Q: An arginine on this glucose-6-phosphate isomerase, from the TACK group, faces both an acidic and a basic side chain of an antibody Fv. What does the site around it want?

Target: MWSIIESEKIPFSSYPKGVSSIKRILEQKTVGSRRFTGFGLLEIPPGGIFPQHTHPDREEIYYVLSGSGTIMIEDKEMEAKEGLTIYVPGEFPHGMRNQTDKPLIVLFVHALV

Starting Fv: VH: QVQLQESGAEVMKPGASVKISCKATGYTFTDYFMEWVKQRPGHGLEWIGEIIPKSGKAYYNEKFKGKATFTADTSSNTAYMQLSSLTSEDSAVYYCARGQTALAYWGQGTTLTVSS VL: DIELTQSPATLSVTPGDSVSLSCRASQSVYNYLHWYQQKSHESPRLLIKYATTLVSGIPSRFSGSGSGTDFTLSINSVETEDFGMYFCQQSLLLPRTFGGGTKLEIK

In silico complex, binder last:
């Protein structure tokens, strides 16, 4: 069964252990996906952090929709800028921080490995 | 081995400018930010800011905007901090540190003395 | 800016004593709190990351506890090489900020 979801009707909620918020637009059980476990938006306000974490049962894609900041993977820190695509196997610690004065908005997708 | 080697101690007059260097070895310089920290007795440790060596973009603690300017030379794996319009308040030890959430790798520190 | 308040300012102890150093944050930093040691004429040395994780190569007599706003660095059976300054540092929000430090000195 396919689904159409109105993302603007879904609220952001606080993400634990950081200063960021998340909108979970699509979840596996709500749409009956075989492999996709989530799709949504991450918002990191100026000065905020999306903490490093792992989830070894999943892999993730991030896409920077707007703004810029820092992507943190393992012990490395690299610039995250609009249009950047990031693929991360879930066993690698990953997170983001926003050292800029504008919101960082990131699309995320995760799927079962 | 990750090593950060800073330039030597400086004695400067008020109103002058100074440029402190931090040469990185033992890792890929462009994979990490470089952090700068000031240490002065009675004021503890203060984060000055950071630079992204790959792009040259720098971010400053508001307290140090206009005082500090960061640059990086990816051909020599060296980060620089320039301090301008020196006053006695700038007398301190200055550290570079490799940018991570926790700072595990530090330079040896550069002592700056500003005296008339 | 997130303010970190360390107490006491000075601890005078005899080798073999066990001590605890406090760090309090002006707002929750969750577990984004790190501990450093600094001996005279040396750069800071990272001891504990993320409040509780002992850094590889640091002696097991060091441990960290706490979350949110109240954090503790503990040293079980202080050794002579442990005397020096101890700082906490938060990495939740920019600017990064450090506590004022606790001096651990011989009695």
């Amino acid at each position: 069964m396919w689904s159409i979801i109105e993302s603007e009707k879904i609220p952001f909620s606080s993400y634990p252990k950081g200063v960021s918020s998340i909108k979970r637009i699509l979840e596996q059980k709500t749409v009956g996906s075989r492999r996709f476990t989530g799709f949504g938006l991450l918002e990191i306000p100026p000065g905020g952090i999306f903490p490093q974490h792992t989830h070894p049962d999943r892999e993730e894609i991030y896409y920077v929709l707007s703004g810029s900041g820092t992507i943190m993977i393992e012990d490395k820190e690299m610039e995250a800028k609009e249009g950047l695509t990031i693929y991360v196997p879930g066993e690698f610690p990953h997170g983001m921080r926003n050292q800029t004065d504008k919101p960082l908005i990131v699309l995320f997708v995760h799927a079962l490995v | 081995q990750v090593q950060l080697q800073e330039s030597g101690a400086e004695v400067m007059k008020p109103g002058a400018s100074v440029k402190i260097s931090c040469k990185a070895t033992g890792y890929t310089f462009t994979d990490y930010f470089m952090e700068w920290v000031k240490q002065r007795p009675g004021h503890g440790l203060e984060w000055i800011g950071e630079i992204i060596p790959k792009s040259g973009k720098a971010y400053y603690n508001e307290k140090f905007k206009g005082k500090a300017t960061f640059t990086a030379d990816t051909s020599s794996n060296t980060a620089y901090m320039q301090l301008s319009s020196l006053t006695s308040e700038d007398s301190a030890v200055y550290y570079c540190a490799r940018g991570q959430t926790a700072l595990a790798y530090w330079g040896q520190g550069t002592t700056l003395t500003v005296s008339s | 800016d997130i303010e970190l308040t360390q107490s006491p300012a000075t601890l005078s102890v005899t080798p073999g004593d066990s001590v605890s150093l406090s760090c309090r944050a002006s707002q929750s930093v969750y577990n984004y709190l790190h501990w450093y040691q600094q001996k005279s004429h040396e750069s800071p040395r990272l001891l504990i990351k993320y409040a509780t994780t002992l850094v590889s190569g640091i002696p097991s007599r060091f441990s960290g506890s706490g979350s949110g706003t109240d954090f503790t660095l503990s040293i079980n059976s202080v050794e002579t090489e442990d005397f020096g300054m101890y700082f906490c540092q938060q990495s939740l929000l920019l600017p990064r900020t450090f506590g004022g430090g606790t001096k651990l000195e011989i009695k």

A: Every structure and outcome here is a model's prediction, with no assay behind it. HC and LC mark the antibody's heavy and light chains, each numbered sequentially. Unprefixed residues, like that arginine, R97, are the target's. Each mutant is made from and compared with the baseline, the best design so far.

Q: HC I52 rests against E79. What does HC I52F do?

A: It ranks lower. The model cannot place the antibody reliably, so the cause is unclear.

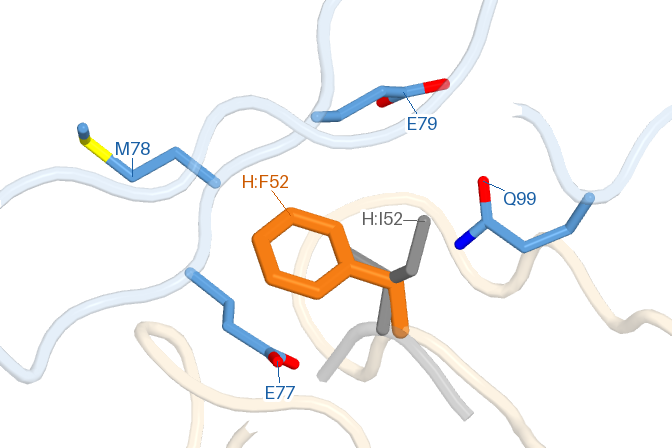
HC I52F, old side chain gray and new orange, with target E77, M78, E79 and Q99 in blue. Throughout, dashed lines are the polar contacts of just the one model drawn; a bond that most other predictions lack is treated as absent in the text.

Q: What about LC L94E, replacing a leucine against Q99?

A: Predicted affinity decreases. No dependable pose emerges, but a charge may be a poor replacement for nonpolar packing.

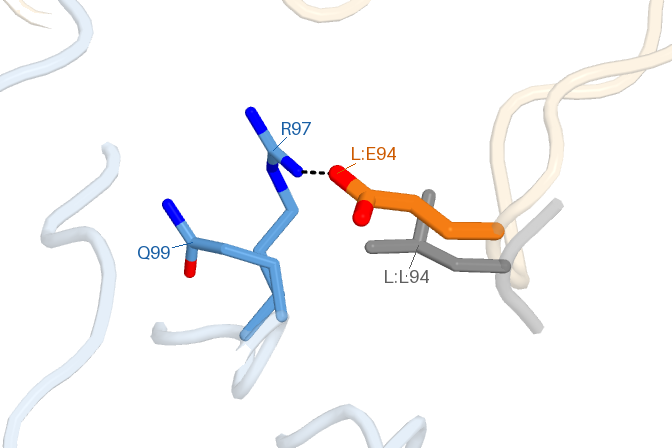
LC L94E with target R97 and Q99.

Q: HC E50 forms a salt bridge with R97 but lies near the acidic E77. How does HC E50L fare?

A: It comes out behind in the prediction. The geometry is uncertain; perhaps the salt bridge is worth more than relief from repulsion.

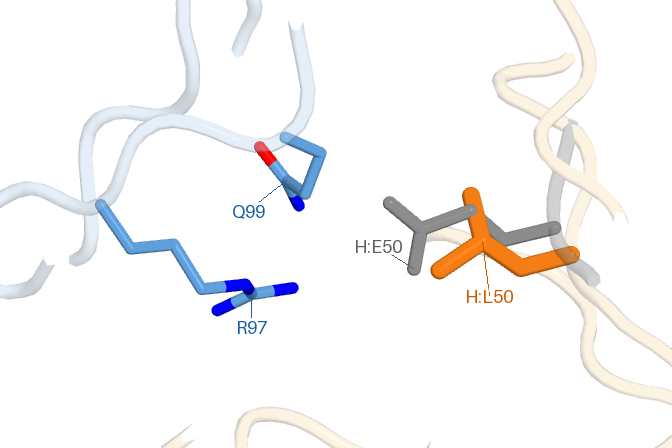
HC E50L with target R97 and Q99.

Q: Suppose HC D31F, HC T101S and LC L93S come together?

A: HC D31 pairs with K76, HC T101 grazes Q52, M72 and E77, and LC L93 meets V19. The mutant ranks lower. Losing the charge pair could matter, but without a trustworthy pose no single substitution can be blamed.

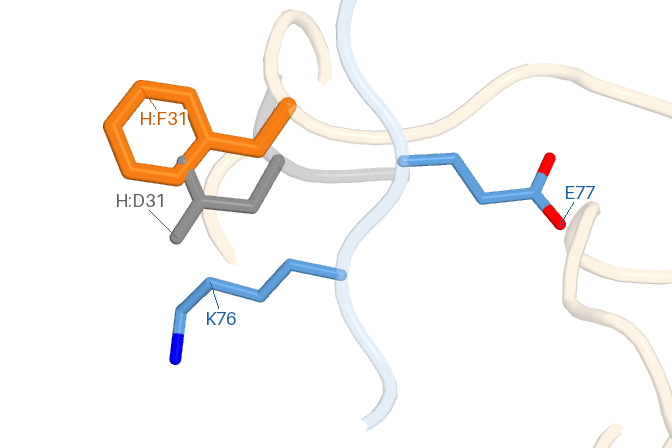
HC D31F with target K76 and E77.

Q: And HC Q100R, HC T101H and LC L94Y?

A: HC Q100 hydrogen-bonds to the D75 backbone, HC T101 makes only glancing contact, and LC L94 meets Q99. The set is computed to be unfavorable. Its placement is too uncertain to show why.

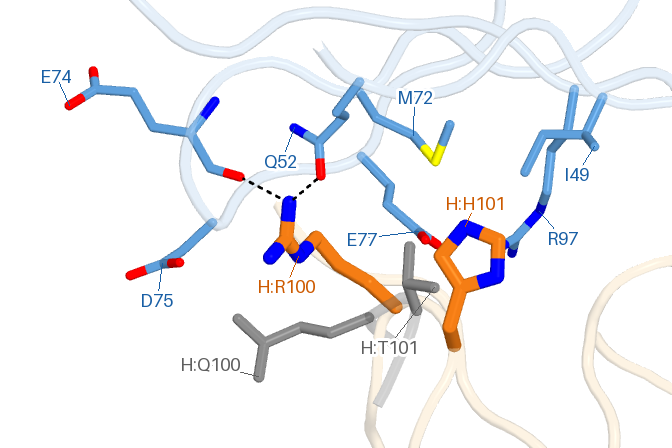
HC Q100R and HC T101H with target I49, M72, D75 and E77.

Q: HC F33 lies against T70, E77, M78 and R97. What happens with HC F33L?

A: It ranks far higher and becomes the baseline. Leucine keeps just the E77 contact, while HC E50 gains a hydrogen bond to Q99 and HC Q100 bonds to the E74 and K76 backbones. The HC R98 salt bridge to D75 and the LC Y50 bond to Q52 disappear. The smaller side chain probably lets neighboring loops settle more favorably.

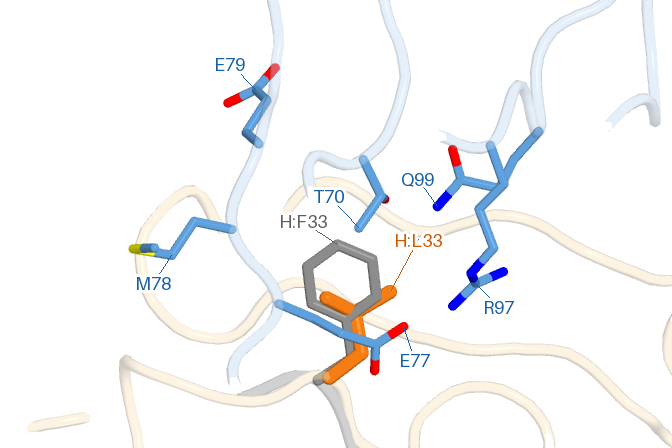
HC F33L with target T70, E77, M78 and R97.

Q: HC G99 only brushes E77. What does HC G99L bring?

A: It is predicted to impair binding. Leucine finds no lasting contact, and HC Q100 loses its bonds to E74 and K76, suggesting that the loop needs glycine's small size or flexibility.

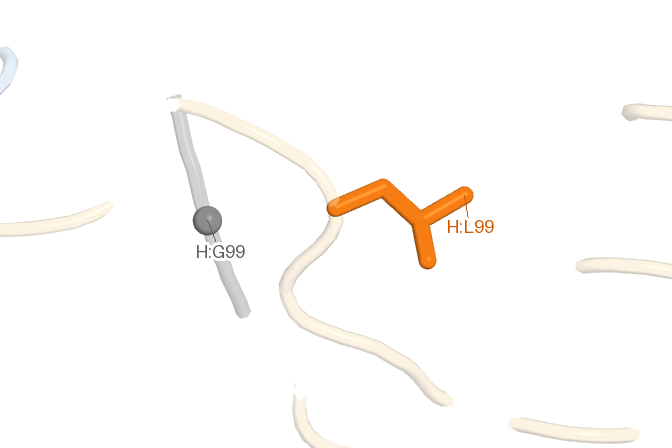
HC G99L, with no target residue close enough to draw.

Q: How about HC Y32K, HC T101L and LC Y32R?

A: HC Y32 contacts D75 and K76, HC T101 skims I49 and M72, and LC Y32 lies on I49 while hydrogen-bonding to the K17 backbone. Predicted affinity decreases sharply. HC K32 gains a salt bridge with D75, but HC L101 makes little contact and LC R32 trades both old partners for P51. That loss may contribute, though the effects are entangled.

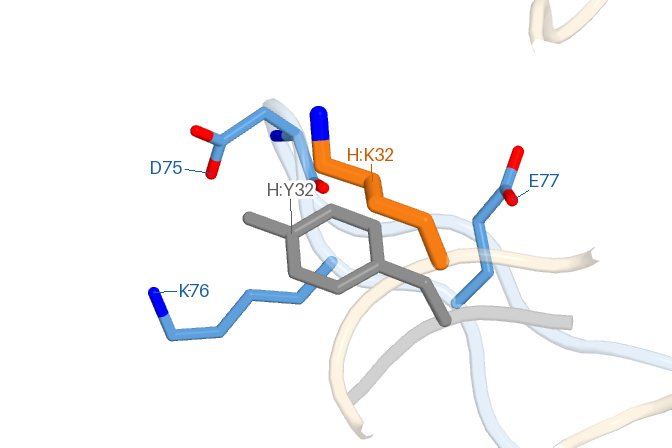
HC Y32K with target D75, K76 and E77.

Q: What if that tyrosine on K17 and I49 changes alone, as LC Y32D?

A: The mutant ranks far lower. Aspartate loses the backbone bond and hardly reaches I49, so tyrosine's reach and nonpolar ring appear important.

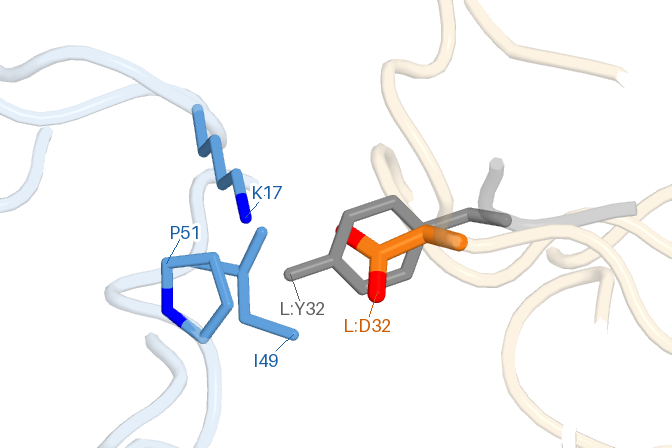
LC Y32D with target K17, I49 and P51.

Q: And HC T101L alone, where threonine skims I49 and M72?

A: Predicted affinity increases, and the substitution is carried forward. Leucine now sits against both residues, probably filling a hydrophobic patch. Its earlier companions evidently masked the benefit.

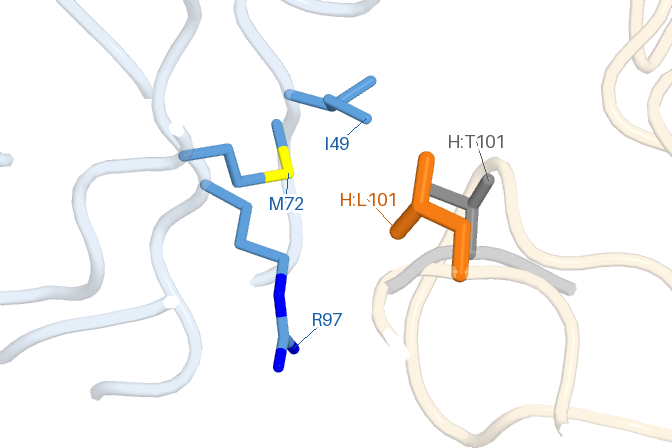
HC T101L with target I49, M72 and R97.

Q: LC L92 covers G18 and V19. Does LC L92I matter?

A: The ranking is about level, so leucine stays. Isoleucine adds I49, and its loop neighbors reach G47, but these extra contacts bring no clear predicted gain.

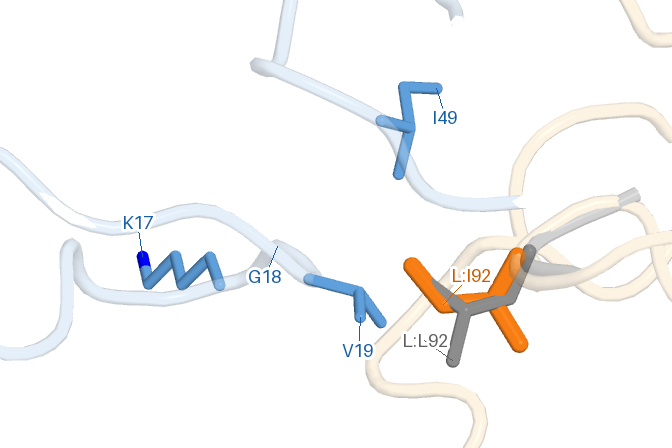
LC L92I with target G18, V19 and I49.

Q: What of HC Y32W, HC I52Y and LC L93Y?

A: The originals touch D75 and K76, E79, and V19, respectively. This mutant comes out behind in the prediction. HC W32 bonds to the D75 and E77 backbones, HC Y52 bonds to G69, T70 and Q99, and LC Y93 keeps V19. LC L92 loses G18, but the contacts offer no clear explanation.

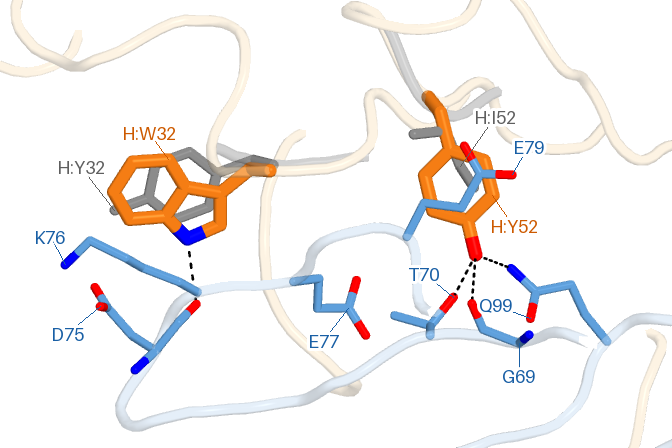
HC Y32W and HC I52Y with target G69, T70, D75, E77 and Q99.

Q: How do HC I52F, HC A104R and LC L93R fare together?

A: HC I52 meets E79, HC A104 has no stable partner, and LC L93 meets V19. The combination is predicted to improve binding, and all three join the baseline. HC F52 spreads across T70, M78 and E79, HC R104 remains unpartnered, and LC R93 keeps V19. HC I52F alone ranks lower in the starting design, so either the altered surroundings suit it or the arginines supply the gain.

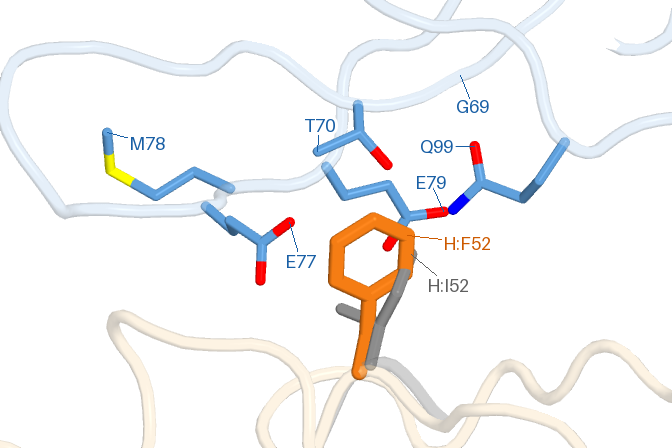
HC I52F with target T70, M78 and E79.

Q: What follows from HC D31A, HC Y32W and LC Y30W?

A: HC D31 pairs with K76, HC Y32 bonds to D75, and LC Y30 covers K17 and G18. The set is computed to be unfavorable. The K76 salt bridge and that G18 contact vanish, while HC W32 bonds to the D75 backbone. The missing charge pair is one plausible cause.

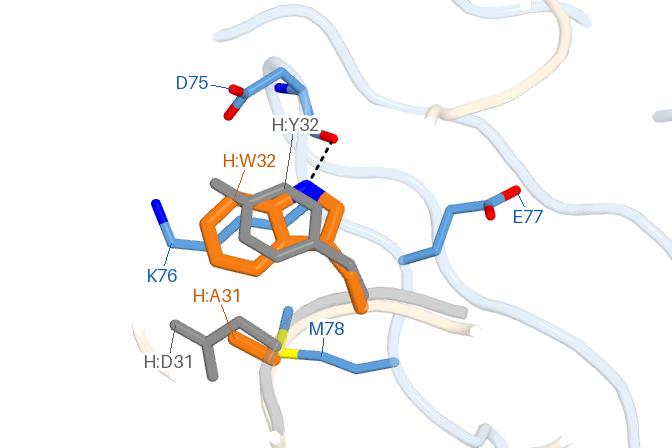
HC Y32W and HC D31A with target D75, K76 and E77.

Q: And LC Y30A, removing the ring on K17 and G18?

A: Predicted affinity is essentially unchanged, and the baseline stands. Alanine has no persistent contact and HC L101 loses M72, yet the ring seems dispensable.

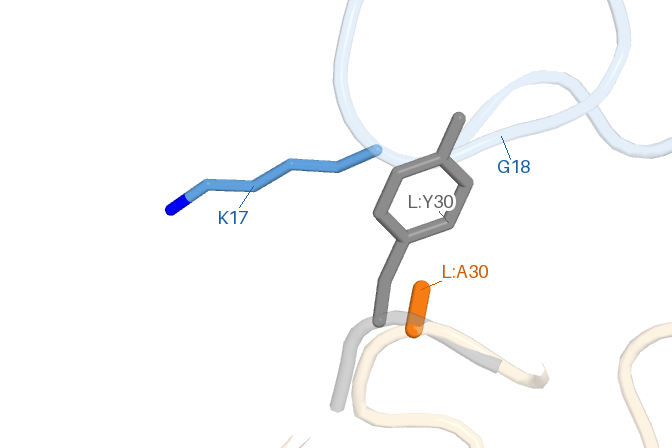
LC Y30A with target K17 and G18.

Q: HC Y32 bonds to D75 and leans on K76. What about HC Y32I?

A: It ranks about the same and is not kept. Isoleucine shifts to E77, to which the HC L33 backbone now bonds. This may offset the losses, which include the HC R98 salt bridge with D75.

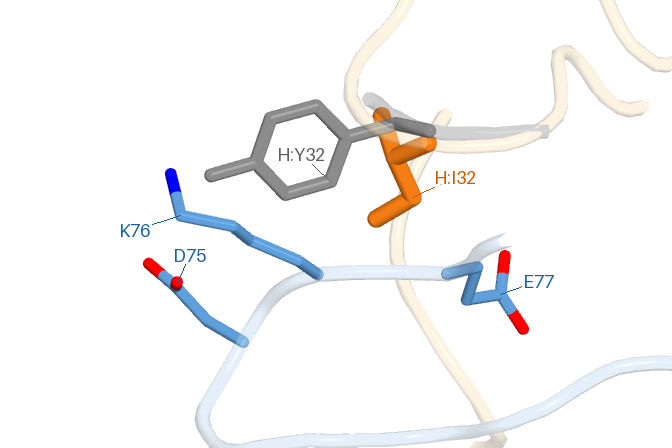
HC Y32I with target D75, K76 and E77.

Q: What do HC L33P, LC Y30F and LC L94F do?

A: HC L33 touches T70 and E77, LC Y30 covers K17 and G18, and LC L94 meets Q99. The mutant ranks lower. LC F30 keeps its partners and LC F94 adds G47 and R97, but HC P33 loses T70 and HC E35 loses a salt bridge with R97. Proline may disturb the local backbone, though its effect is not isolated.

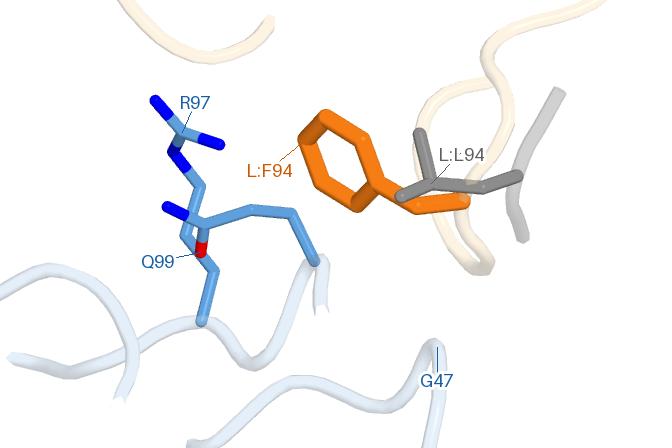
LC L94F with target G47, R97 and Q99.

Q: How about HC Y59E, HC L101A and LC Y32W?

A: HC Y59 rests on Q99 and T100, HC L101 on I49 and M72, and LC Y32 engages K17 and I49. This set comes out far behind in the prediction. HC E59 and LC W32 retain those partners, whereas HC A101 loses its own. Uncovering the hydrophobic patch is a likely contributor, but the other substitutions may also cost something.

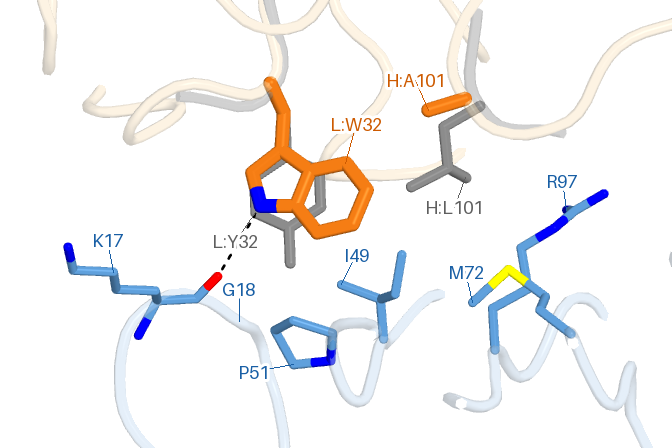
LC Y32W and HC L101A with target K17, I49, P51 and M72.

Q: Which design is best overall?

A: The one carrying HC F33L, HC I52F, HC T101L, HC A104R and LC L93R. It ranks far higher than the start, with a confidently modelled interface.

Its sequence: VH: QVQLQESGAEVMKPGASVKISCKATGYTFTDYLMEWVKQRPGHGLEWIGEIFPKSGKAYYNEKFKGKATFTADTSSNTAYMQLSSLTSEDSAVYYCARGQLALRYWGQGTTLTVSS VL: DIELTQSPATLSVTPGDSVSLSCRASQSVYNYLHWYQQKSHESPRLLIKYATTLVSGIPSRFSGSGSGTDFTLSINSVETEDFGMYFCQQSLRLPRTFGGGTKLEIK

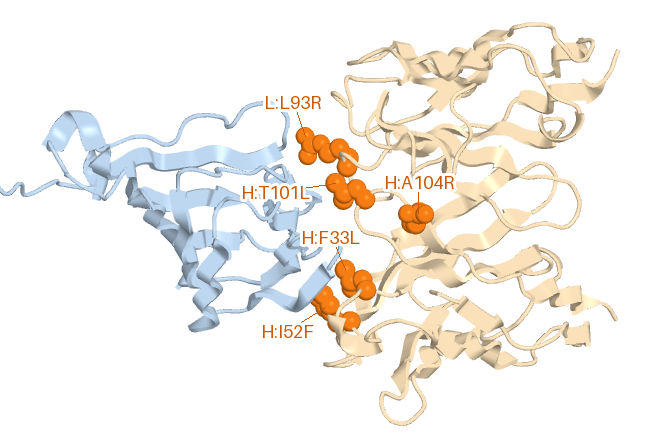
The final complex, target pale blue and binder pale orange, with side chains that differ from the start as orange spheres.

Q: So what does this target want from a binder?

A: The predictions most clearly favor leucine over phenylalanine at HC 33, beside T70 and E77, and leucine at HC 101, against I49 and M72. They also favor tyrosine at LC 32, spanning I49 and the K17 backbone, and glycine at HC 99, next to the backbone-binding HC Q100. Glutamate is preferred at HC 50, facing R97, and less certainly aspartate at HC 31, facing K76. Phenylalanine at HC 52 is supported only alongside the other retained substitutions.

LC 30 tolerates alanine, and HC 32 and LC 92 tolerate isoleucine. The predictions argue against acids at LC 32 or LC 94, bulk at HC 99, and assuming that more contacts make a better design.